# Minibinder edits against a DUF7674 domain-containing protein

The target was a DUF7674 domain-containing protein from Pseudomonadota.

Target sequence: METSCREFIDVLIQHSSRMRAVYHETVDYWSPDAPPATTLFAELGDKIAEDSGAEKNGINSEVFRLIEAAMTSGNDKLVTAVATGLIEAIAARISEDEQMRQRILPRLGEQSRKHLDAWLAG

Starting binder sequence: NEEIKKALLEILKKFIEEKPQFKEHYEVYLKEYENKEDAIKEIIAFLLIVLTRHKGMEKLLEELKEVIKKYLS

This is the structural model for those sequences.
Amino acid sequence: METSCREFIDVLIQHSSRMRAVYHETVDYWSPDAPPATTLFAELGDKIAEDSGAEKNGINSEVFRLIEAAMTSGNDKLVTAVATGLIEAIAARISEDEQMRQRILPRLGEQSRKHLDAWLAG
Amino acid sequence: NEEIKKALLEILKKFIEEKPQFKEHYEVYLKEYENKEDAIKEIIAFLLIVLTRHKGMEKLLEELKEVIKKYLS
């Protein structure tokens, strides 16, 4: 996995026990192989959508801040991994659940929202 | 197998052509995978996620399935 993506995940799981749990579950499922980066980011996005949609404070606000920091980082590999893996997973979930959409959209930063809106438009 | 990898990357190129609004991001993957050895399984996993989650990709998903069959034969 690319170094900036690895570093992002390391910080993410230090700030959220829920993200740490998803990380370990994904790694265990793929063991002894490493999970593909796109798969890992998609699993993280799925969990963010699921927990945030189920309850208003299900996922720590720091997670959303870290996502937007990655999107504004200027590192094209990190930006791309977050956008296409994590944010598109969120977009797919909210496209099927209006209540989840209403709970999650206000928590996304500007660059995250831009990519999500592009995905929703088609 | 370089022929399989070429076919997978052609599918990614076709995806970018059909979804030019995402070109900036998906070209990053295209460049990475062109230069990555032993990446066929990773590219397959990547395309399965991408083509099942983006609208209107049914034809490209069928192309991917045919490439997967060839890879496994």

Every target–binder structure here was modeled, and every binding outcome is a prediction from those models, not a measurement.

## Glu2 to Lys

Changing binder Glu2 to Lys left the variant about level in the prediction with the parent sequence, meaning the best design so far. Neither side chain made steady contact with the target from this spot in the first helix, which probably explains why reversing the charge mattered so little. The edit was not kept.

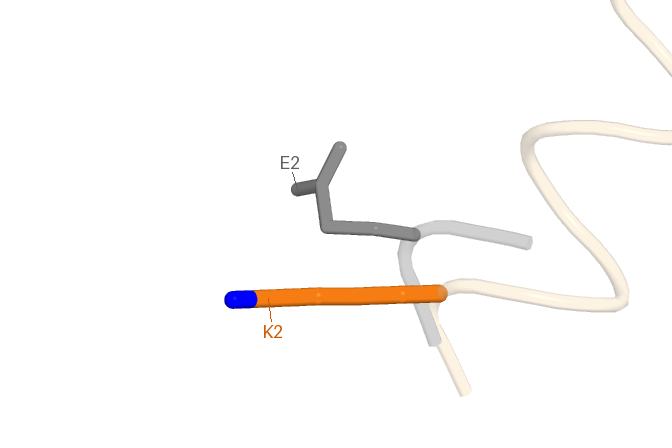
Binder Glu2 to Lys is shown with the old side chain in gray and the new in orange; target residues, blue in the close-ups, are too distant to appear here. Each close-up shows one of several predicted models, with close polar atoms joined by dashes; the description keeps to bonds found in a majority of the models.

## Tyr26 to Ala

With Tyr26 in the binder's second helix cut back to Ala, the variant came out far behind in the prediction. The tyrosine had rested against target Thr84 and hydrogen-bonded to target Glu88, whereas alanine held on to neither. Binder Phe22 also lost touch with target Ala118. New polar contacts elsewhere did not compensate, suggesting that the ring filled an important space. Tyr26 stayed.

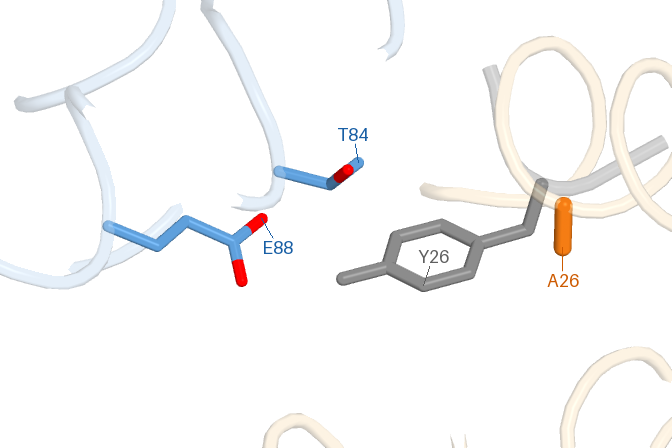
Binder Tyr26 to Ala is shown with target Thr84 and Glu88.

## Lys19 to Glu

Replacing binder Lys19 with Glu put the variant far behind in the prediction. From its loop, the lysine had hydrogen-bonded to the backbone of Gly122, the last target residue. Glutamate made no steady contact, and binder Gln21 lost its own bond to Gly122. A carboxylate cannot ordinarily donate a hydrogen bond and may have been repelled by the end of the target chain. The edit was discarded.

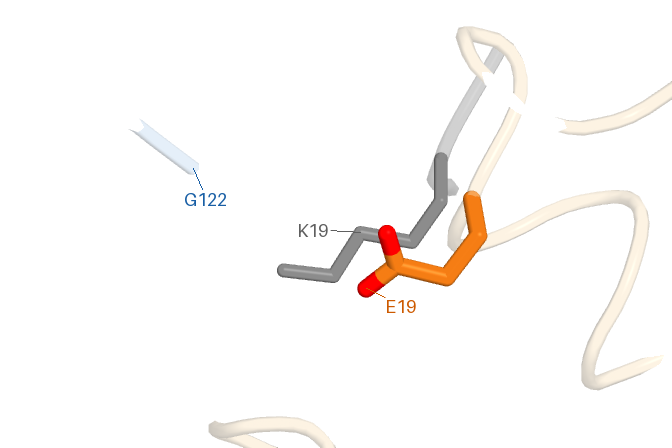
Binder Lys19 to Glu is shown with target Gly122.

## Tyr26 to Phe and Arg53 to Phe

The variant with Phe in place of both binder Tyr26 and Arg53 came out far behind in the prediction, and the model could not place it reliably on the target. Tyr26 had bonded to target Glu88, while Arg53, in the third helix, had formed a salt bridge with target Asp46 and lain against Ala89. Phenylalanine could supply neither polar interaction, but the loss could not be assigned to one edit. Both were dropped.

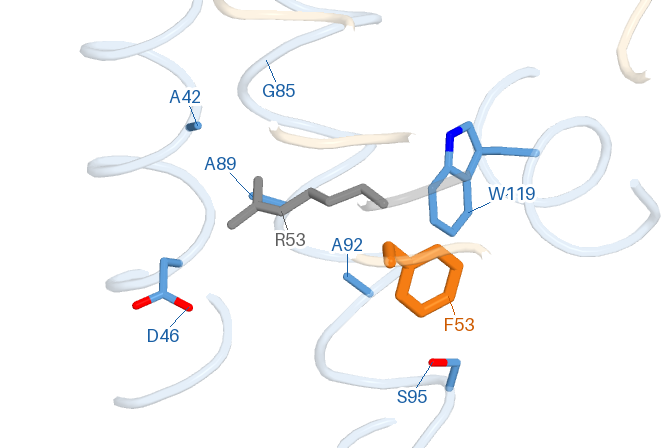
Binder Arg53 to Phe is shown with target residues including Asp46, Ala89 and Ala92.

## Val28 to Met and Tyr29 to Asp

Editing Val28 to Met and Tyr29 to Asp in the binder's second helix left the variant behind in the prediction. Met28 kept the valine's contacts with target Asp76 and Lys77 but lost Thr80. Asp29 only grazed target Thr80 and Thr84, where tyrosine had covered both and hydrogen-bonded to Thr84. Thinner coverage of Thr80, or an acid placed beside it, may have been the cost. The effects were not separated, and neither edit was kept.

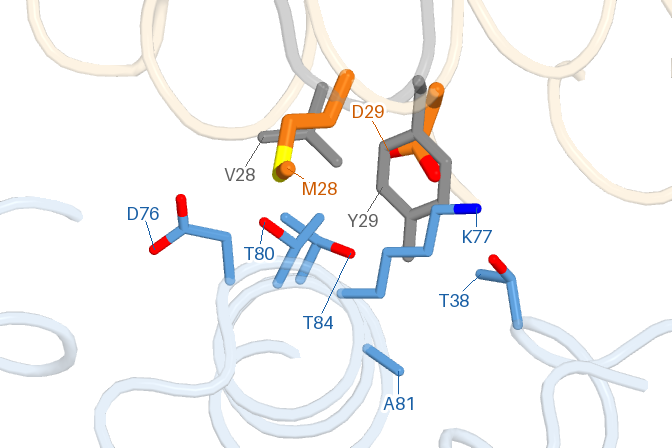
Binder Val28 to Met and Tyr29 to Asp are shown with target residues including Asp76, Lys77, Thr80 and Thr84.

## Tyr29 to Lys

Binder Tyr29 to Lys came out ahead in the prediction. Lysine stayed against target Thr80 but gave up the tyrosine's packing and hydrogen bond with Thr84, so those were evidently dispensable. Meanwhile, binder His25 gained a backbone hydrogen bond with target Thr80. Removing the bulky ring may have let the second helix settle more comfortably. This variant became the parent sequence.

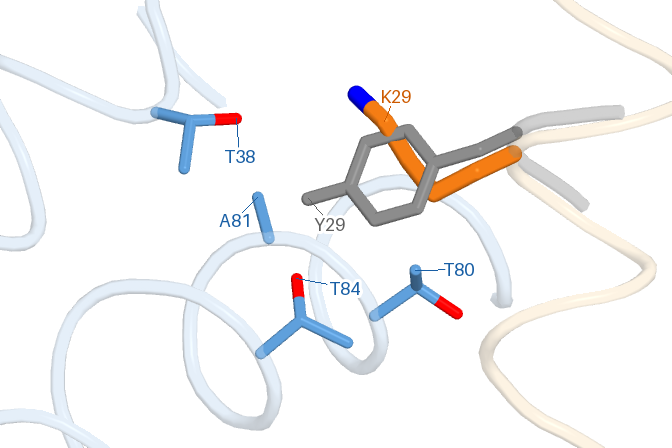
Binder Tyr29 to Lys is shown with target Thr38, Thr80, Ala81 and Thr84.

## Phe22 to Arg and Arg53 to Tyr

When binder Phe22 became Arg and Arg53 became Tyr, the variant fell far behind in the prediction and had no dependable docked position. The loop residue Phe22 had nestled against target His115, Ala118 and Trp119. In this parent sequence, Arg53 had bonded to the backbone of target Thr84 and Gly85 and lain along Glu88, Ala89 and Ala92. Either a charge on a largely nonpolar patch or the loss of arginine's hydrogen-bond donors could have been responsible. Neither edit went forward.

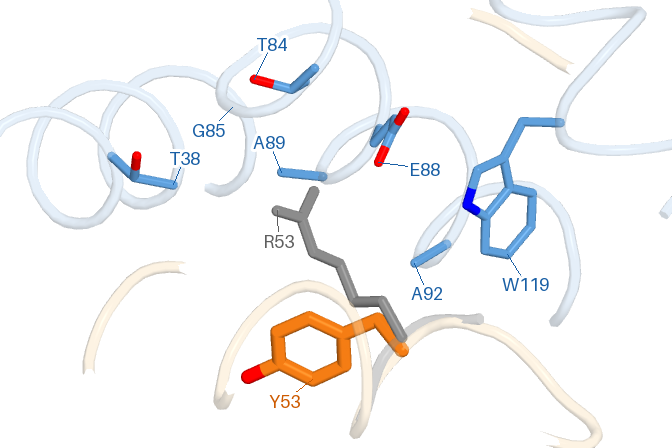
Binder Arg53 to Tyr, with the variant laid onto the earlier design's pose, is shown near target Thr84, Gly85, Glu88, Ala89 and Ala92.

## His25 to Lys and Tyr26 to Lys

Lysines at binder His25 and Tyr26 brought the variant out far behind in the prediction. Lys25 still touched target Thr80, Ala83 and His115, though the backbone bond with Thr80 disappeared. Lys26 stayed against target Thr84 and turned the hydrogen bond with Glu88 into a salt bridge. Because so much was preserved, the contacts alone did not explain the drop. Partly burying adjacent positive charges may have cost more than the salt bridge returned. The pair was set aside.

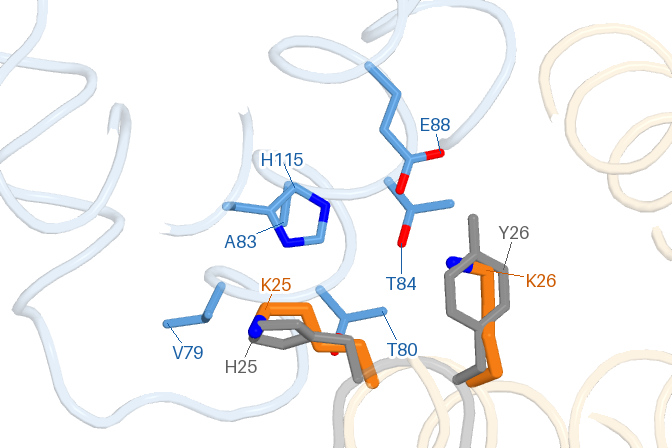
Binder His25 to Lys and Tyr26 to Lys are shown with target residues including Thr80, Ala83, Thr84, Glu88 and His115.

## His25 to Ile

The variant with Ile in place of binder His25 came out ahead in the prediction. Isoleucine met the same target residues, Thr80, Ala83 and His115, and preserved the backbone hydrogen bond with Thr80. The gain therefore probably lay in the quality of the fit, with a compact, nonpolar side chain suiting the threonine and alanine methyl groups better than a polar ring. Ile25 joined Lys29 in the parent sequence.

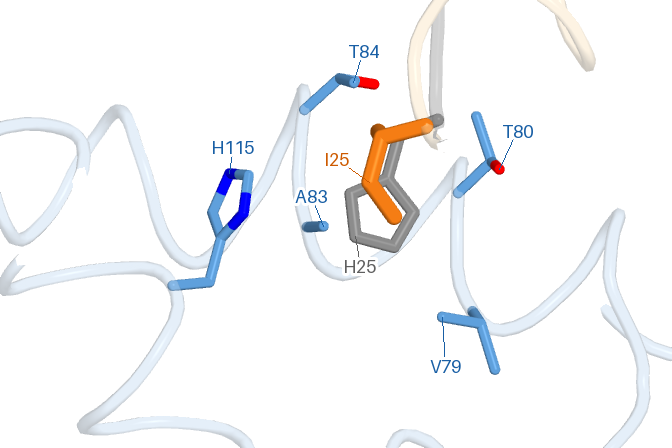
Binder His25 to Ile is shown with target Val79, Thr80, Ala83, Thr84 and His115.

## Ile25 to Met and Ile49 to Val

Combining binder Ile25 to Met with Ile49 to Val left the variant far behind in the prediction. Methionine kept the isoleucine's packing and reached target Thr84 as well, but lost the backbone bond with Thr80. In the third helix, the shorter Val49 held target Thr38 and let go of Thr39. Binder Gln21 also lost its bond to target Gly122. Both edits conserved hydrophobicity, so shape likely mattered at one or both sites. The isoleucines stayed.

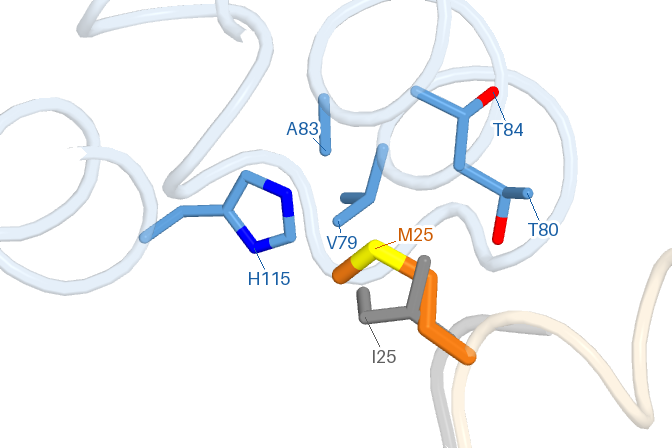
Binder Ile25 to Met is shown with target Val79, Thr80, Ala83, Thr84 and His115.

## Ile49 to Tyr and His54 to Met

Binder Ile49 to Tyr, together with His54 to Met, came out far behind in the prediction. Tyr49 kept target Thr38, traded Thr39 for Ala42, Glu88 and Ala89, and bonded to the Ala89 backbone, while binder Arg53 lost contact with that alanine. In the loop after the third helix, Met54 still touched target Trp119 but lacked the histidine's hydrogen bonds to Glu88 and Trp119. Crowding by tyrosine or the missing polar bonds could have outweighed the wider reach. Both edits were dropped.

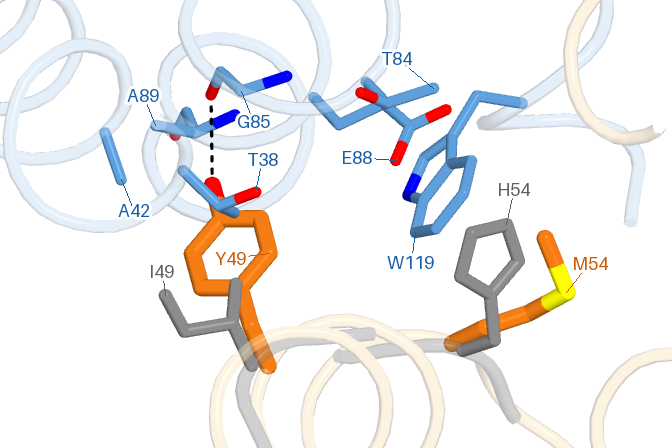
Binder Ile49 to Tyr and His54 to Met are shown with target residues including Thr38, Ala42, Glu88, Ala89 and Trp119.

## Tyr26 to His

Exchanging binder Tyr26 for His kept the variant roughly even with the parent sequence in the prediction. Histidine only brushed target Thr84 and made no bond to Glu88, and binder Ile25 slipped away from target Ala83 and His115. These losses did not account for the level result. Set beside the alanine variant, it hinted that a polar aromatic ring could suffice without the Glu88 bond. The parent sequence retained Tyr26.

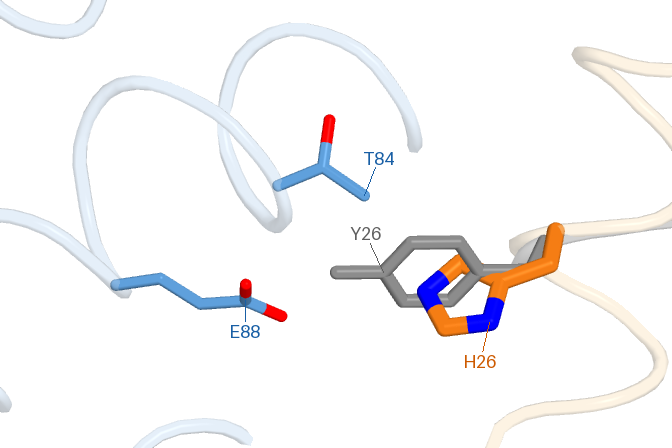
Binder Tyr26 to His is shown with target Thr84 and Glu88.

## Tyr26 to Pro

Proline at binder Tyr26 sent the variant far behind in the prediction, with no convincing placement on the target. The edit removed the ring that had met target Thr84 and the hydroxyl that had bonded to Glu88. Proline also lacks a backbone amide hydrogen and may have distorted the second helix, which carried several other interface residues. It was not kept.

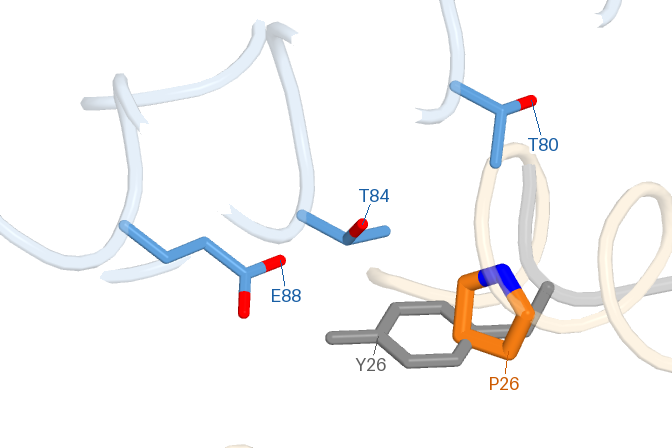
Binder Tyr26 to Pro, with the variant laid onto the earlier design's pose, is shown near target Thr80, Thr84 and Glu88.

## His54 to Leu

After binder His54 was changed to Leu, the variant came out far behind in the prediction. Leucine remained against target Trp119 but could not reproduce the hydrogen bonds to Glu88 and Trp119. Binder Tyr26 gained contact with that tryptophan, while Phe22 lost target His115. This single edit suggested that position 54 needed polar bonding as well as bulk, consistent with the earlier variant containing Met54. His54 stayed.

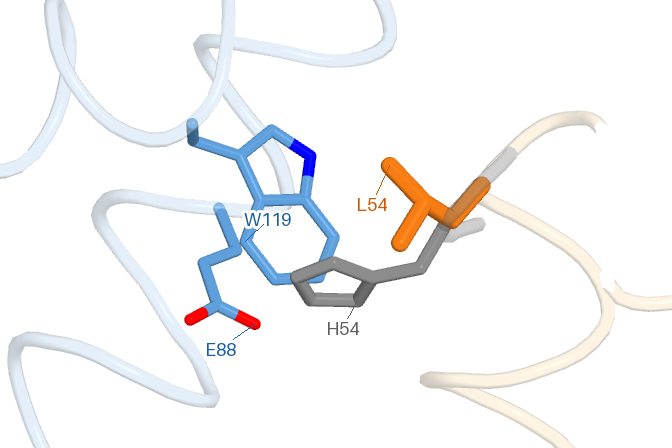
Binder His54 to Leu is shown with target Glu88 and Trp119.

## Tyr26 to Asp

The binder Tyr26 to Asp variant finished far behind in the prediction. Aspartate scarcely reached target Thr84 and made no bond to Glu88, and binder Ile25 lost target Ala83 and His115. Histidine at position 26 had shown similar losses without the penalty, but here binder His54 also lost its bond to Glu88. A negative charge near that target glutamate, with no ring to fill the space, was the likely difference. The edit was discarded.

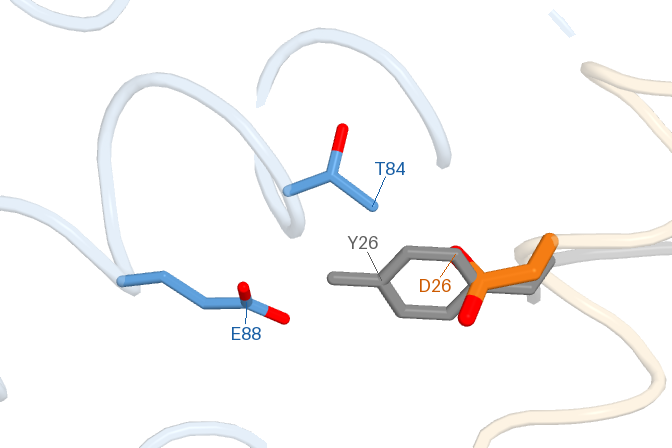
Binder Tyr26 to Asp is shown with target Thr84 and Glu88.

## Phe46 to Arg

Putting Arg in place of Phe46 in the binder's third helix left the variant far behind in the prediction. Arginine kept the ring's contact with target Thr38 and added hydrogen bonds to Thr38 and Thr84. However, binder Ile25 lost its backbone bond with target Thr80, and Ile49 lost target Thr39. The new bonds probably did not repay the cost of burying a charge and unsettling the neighbors. Phe46 was retained.

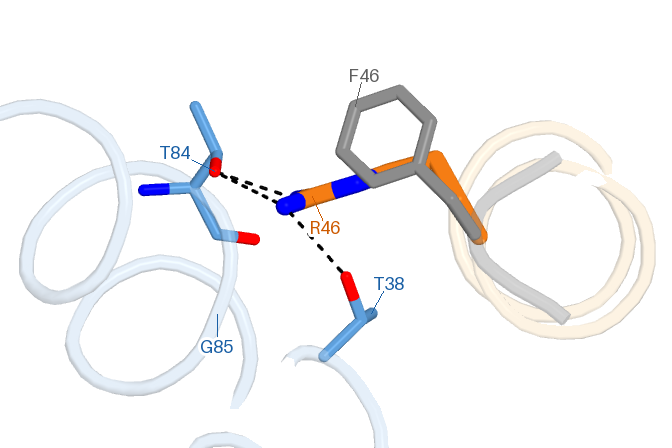
Binder Phe46 to Arg is shown with target Thr38, Thr84 and Gly85.

## Phe22 to Trp

Enlarging binder Phe22 to Trp came out far behind in the prediction. Tryptophan met the same target residues, His115, Ala118 and Trp119, but nearby binder Ile25 lost both its backbone bond with target Thr80 and its contact with Ala83. The larger ring may have wedged the start of the second helix away from the target. The parent sequence was unchanged.

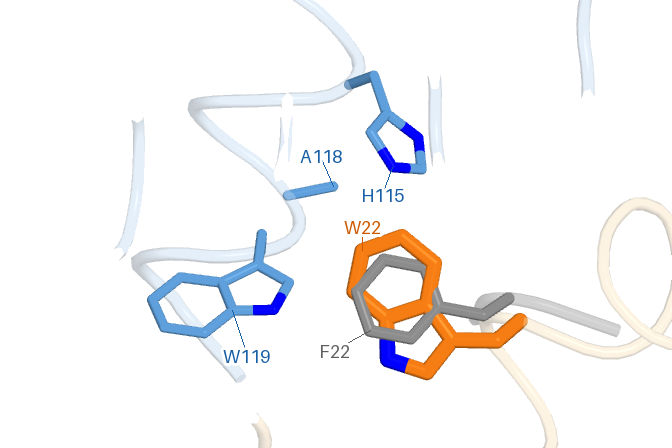
Binder Phe22 to Trp is shown with target His115, Ala118 and Trp119.

## Ile43 to Met and Leu64 to Ala

With Ile43 changed to Met in the binder's third helix and Leu64 to Ala in its fourth, the variant came out ahead in the prediction. Neither position had steady target contact before or after, so the contacts offered no explanation. Altered packing within the binder may have improved how its helices were presented, though neither edit could be credited alone. Both entered the parent sequence.

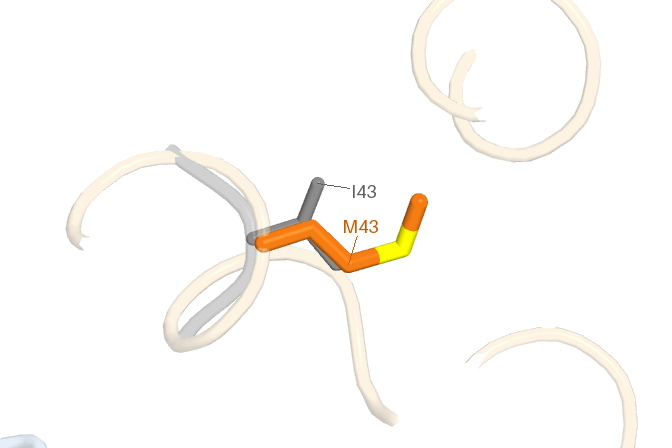
Binder Ile43 to Met is shown, with no target residue close enough to be drawn.

## Lys29 to Ala

Trimming binder Lys29 to Ala left the variant neither clearly ahead nor behind in the prediction. Alanine made only glancing contact with target Thr80, where lysine had rested. Binder Glu32 gained contact with target Lys77, and binder Arg53 exchanged its salt bridge with target Asp46 for bonds to the backbone of Gly85 and Glu88. The tie suggested that the earlier gain at position 29 owed more to removing tyrosine than to adding a charge. Lys29 stayed.

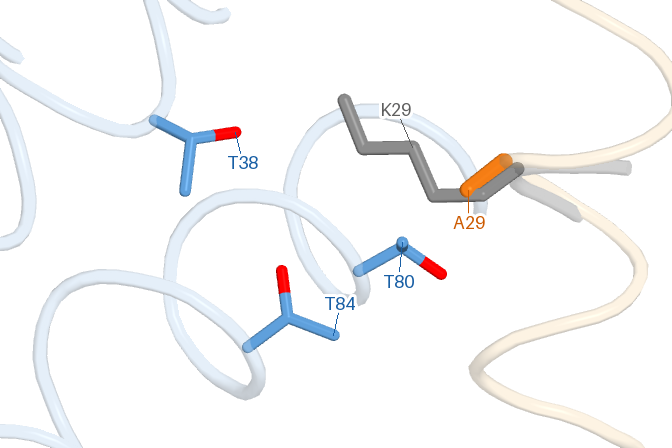
Binder Lys29 to Ala is shown with target Thr38, Thr80 and Thr84.

## The resulting design

The best design carried Tyr29 to Lys, His25 to Ile, Ile43 to Met and Leu64 to Ala. It came out far ahead of the starting binder in the prediction, with a confidently modeled interface.

Final binder sequence: NEEIKKALLEILKKFIEEKPQFKEIYEVKLKEYENKEDAIKEMIAFLLIVLTRHKGMEKLLEEAKEVIKKYLS

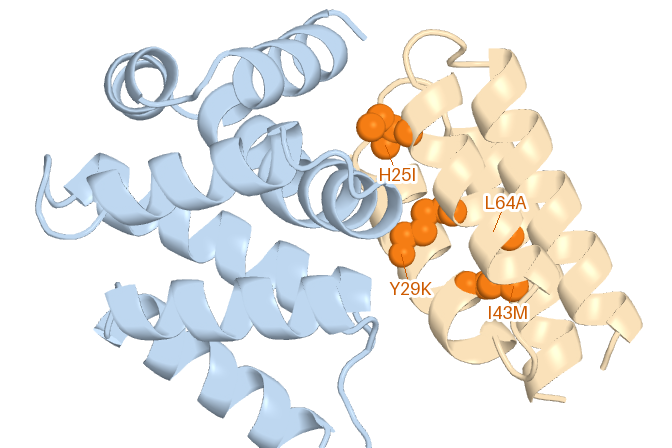
The whole final complex is shown with the target in pale blue, the binder in pale orange and the side chains that differ from the start as orange spheres.

## What the predictions favored against this target

The predictions favored closely fitted nonpolar side chains on the target's threonine- and alanine-rich surface. Binder Ile25 lay against target Thr80, Ala83 and His115, and Phe22 against His115, Ala118 and Trp119. Binder Phe46 and Ile49 together covered target Thr38, Thr39 and Thr84. Binder Val28 met target Asp76, Lys77 and Thr80, while neighboring position 29 did well with Lys or Ala. The support for Val28 and Ile49 came only from paired edits.

At the polar sites, the predictions favored binder Lys19 bonding to the target Gly122 backbone alongside Gln21, and His54 bonding to target Glu88 while touching Trp119. Position 26 did best with a polar aromatic ring, Tyr or His. Binder Arg53 reached target Asp46 or nearby backbone, and both variants with an aromatic residue there lost a reliable placement, although each carried another edit.

The predictions argued against acids at binder positions 19 and 26, Ala or Pro at 26, Trp at 22, Arg at 46 and a purely nonpolar residue at 54. Extra hydrogen bonds or salt bridges did not by themselves improve predicted binding. The favored edits instead refined an existing fit, removed a dispensable ring or changed the binder away from the interface.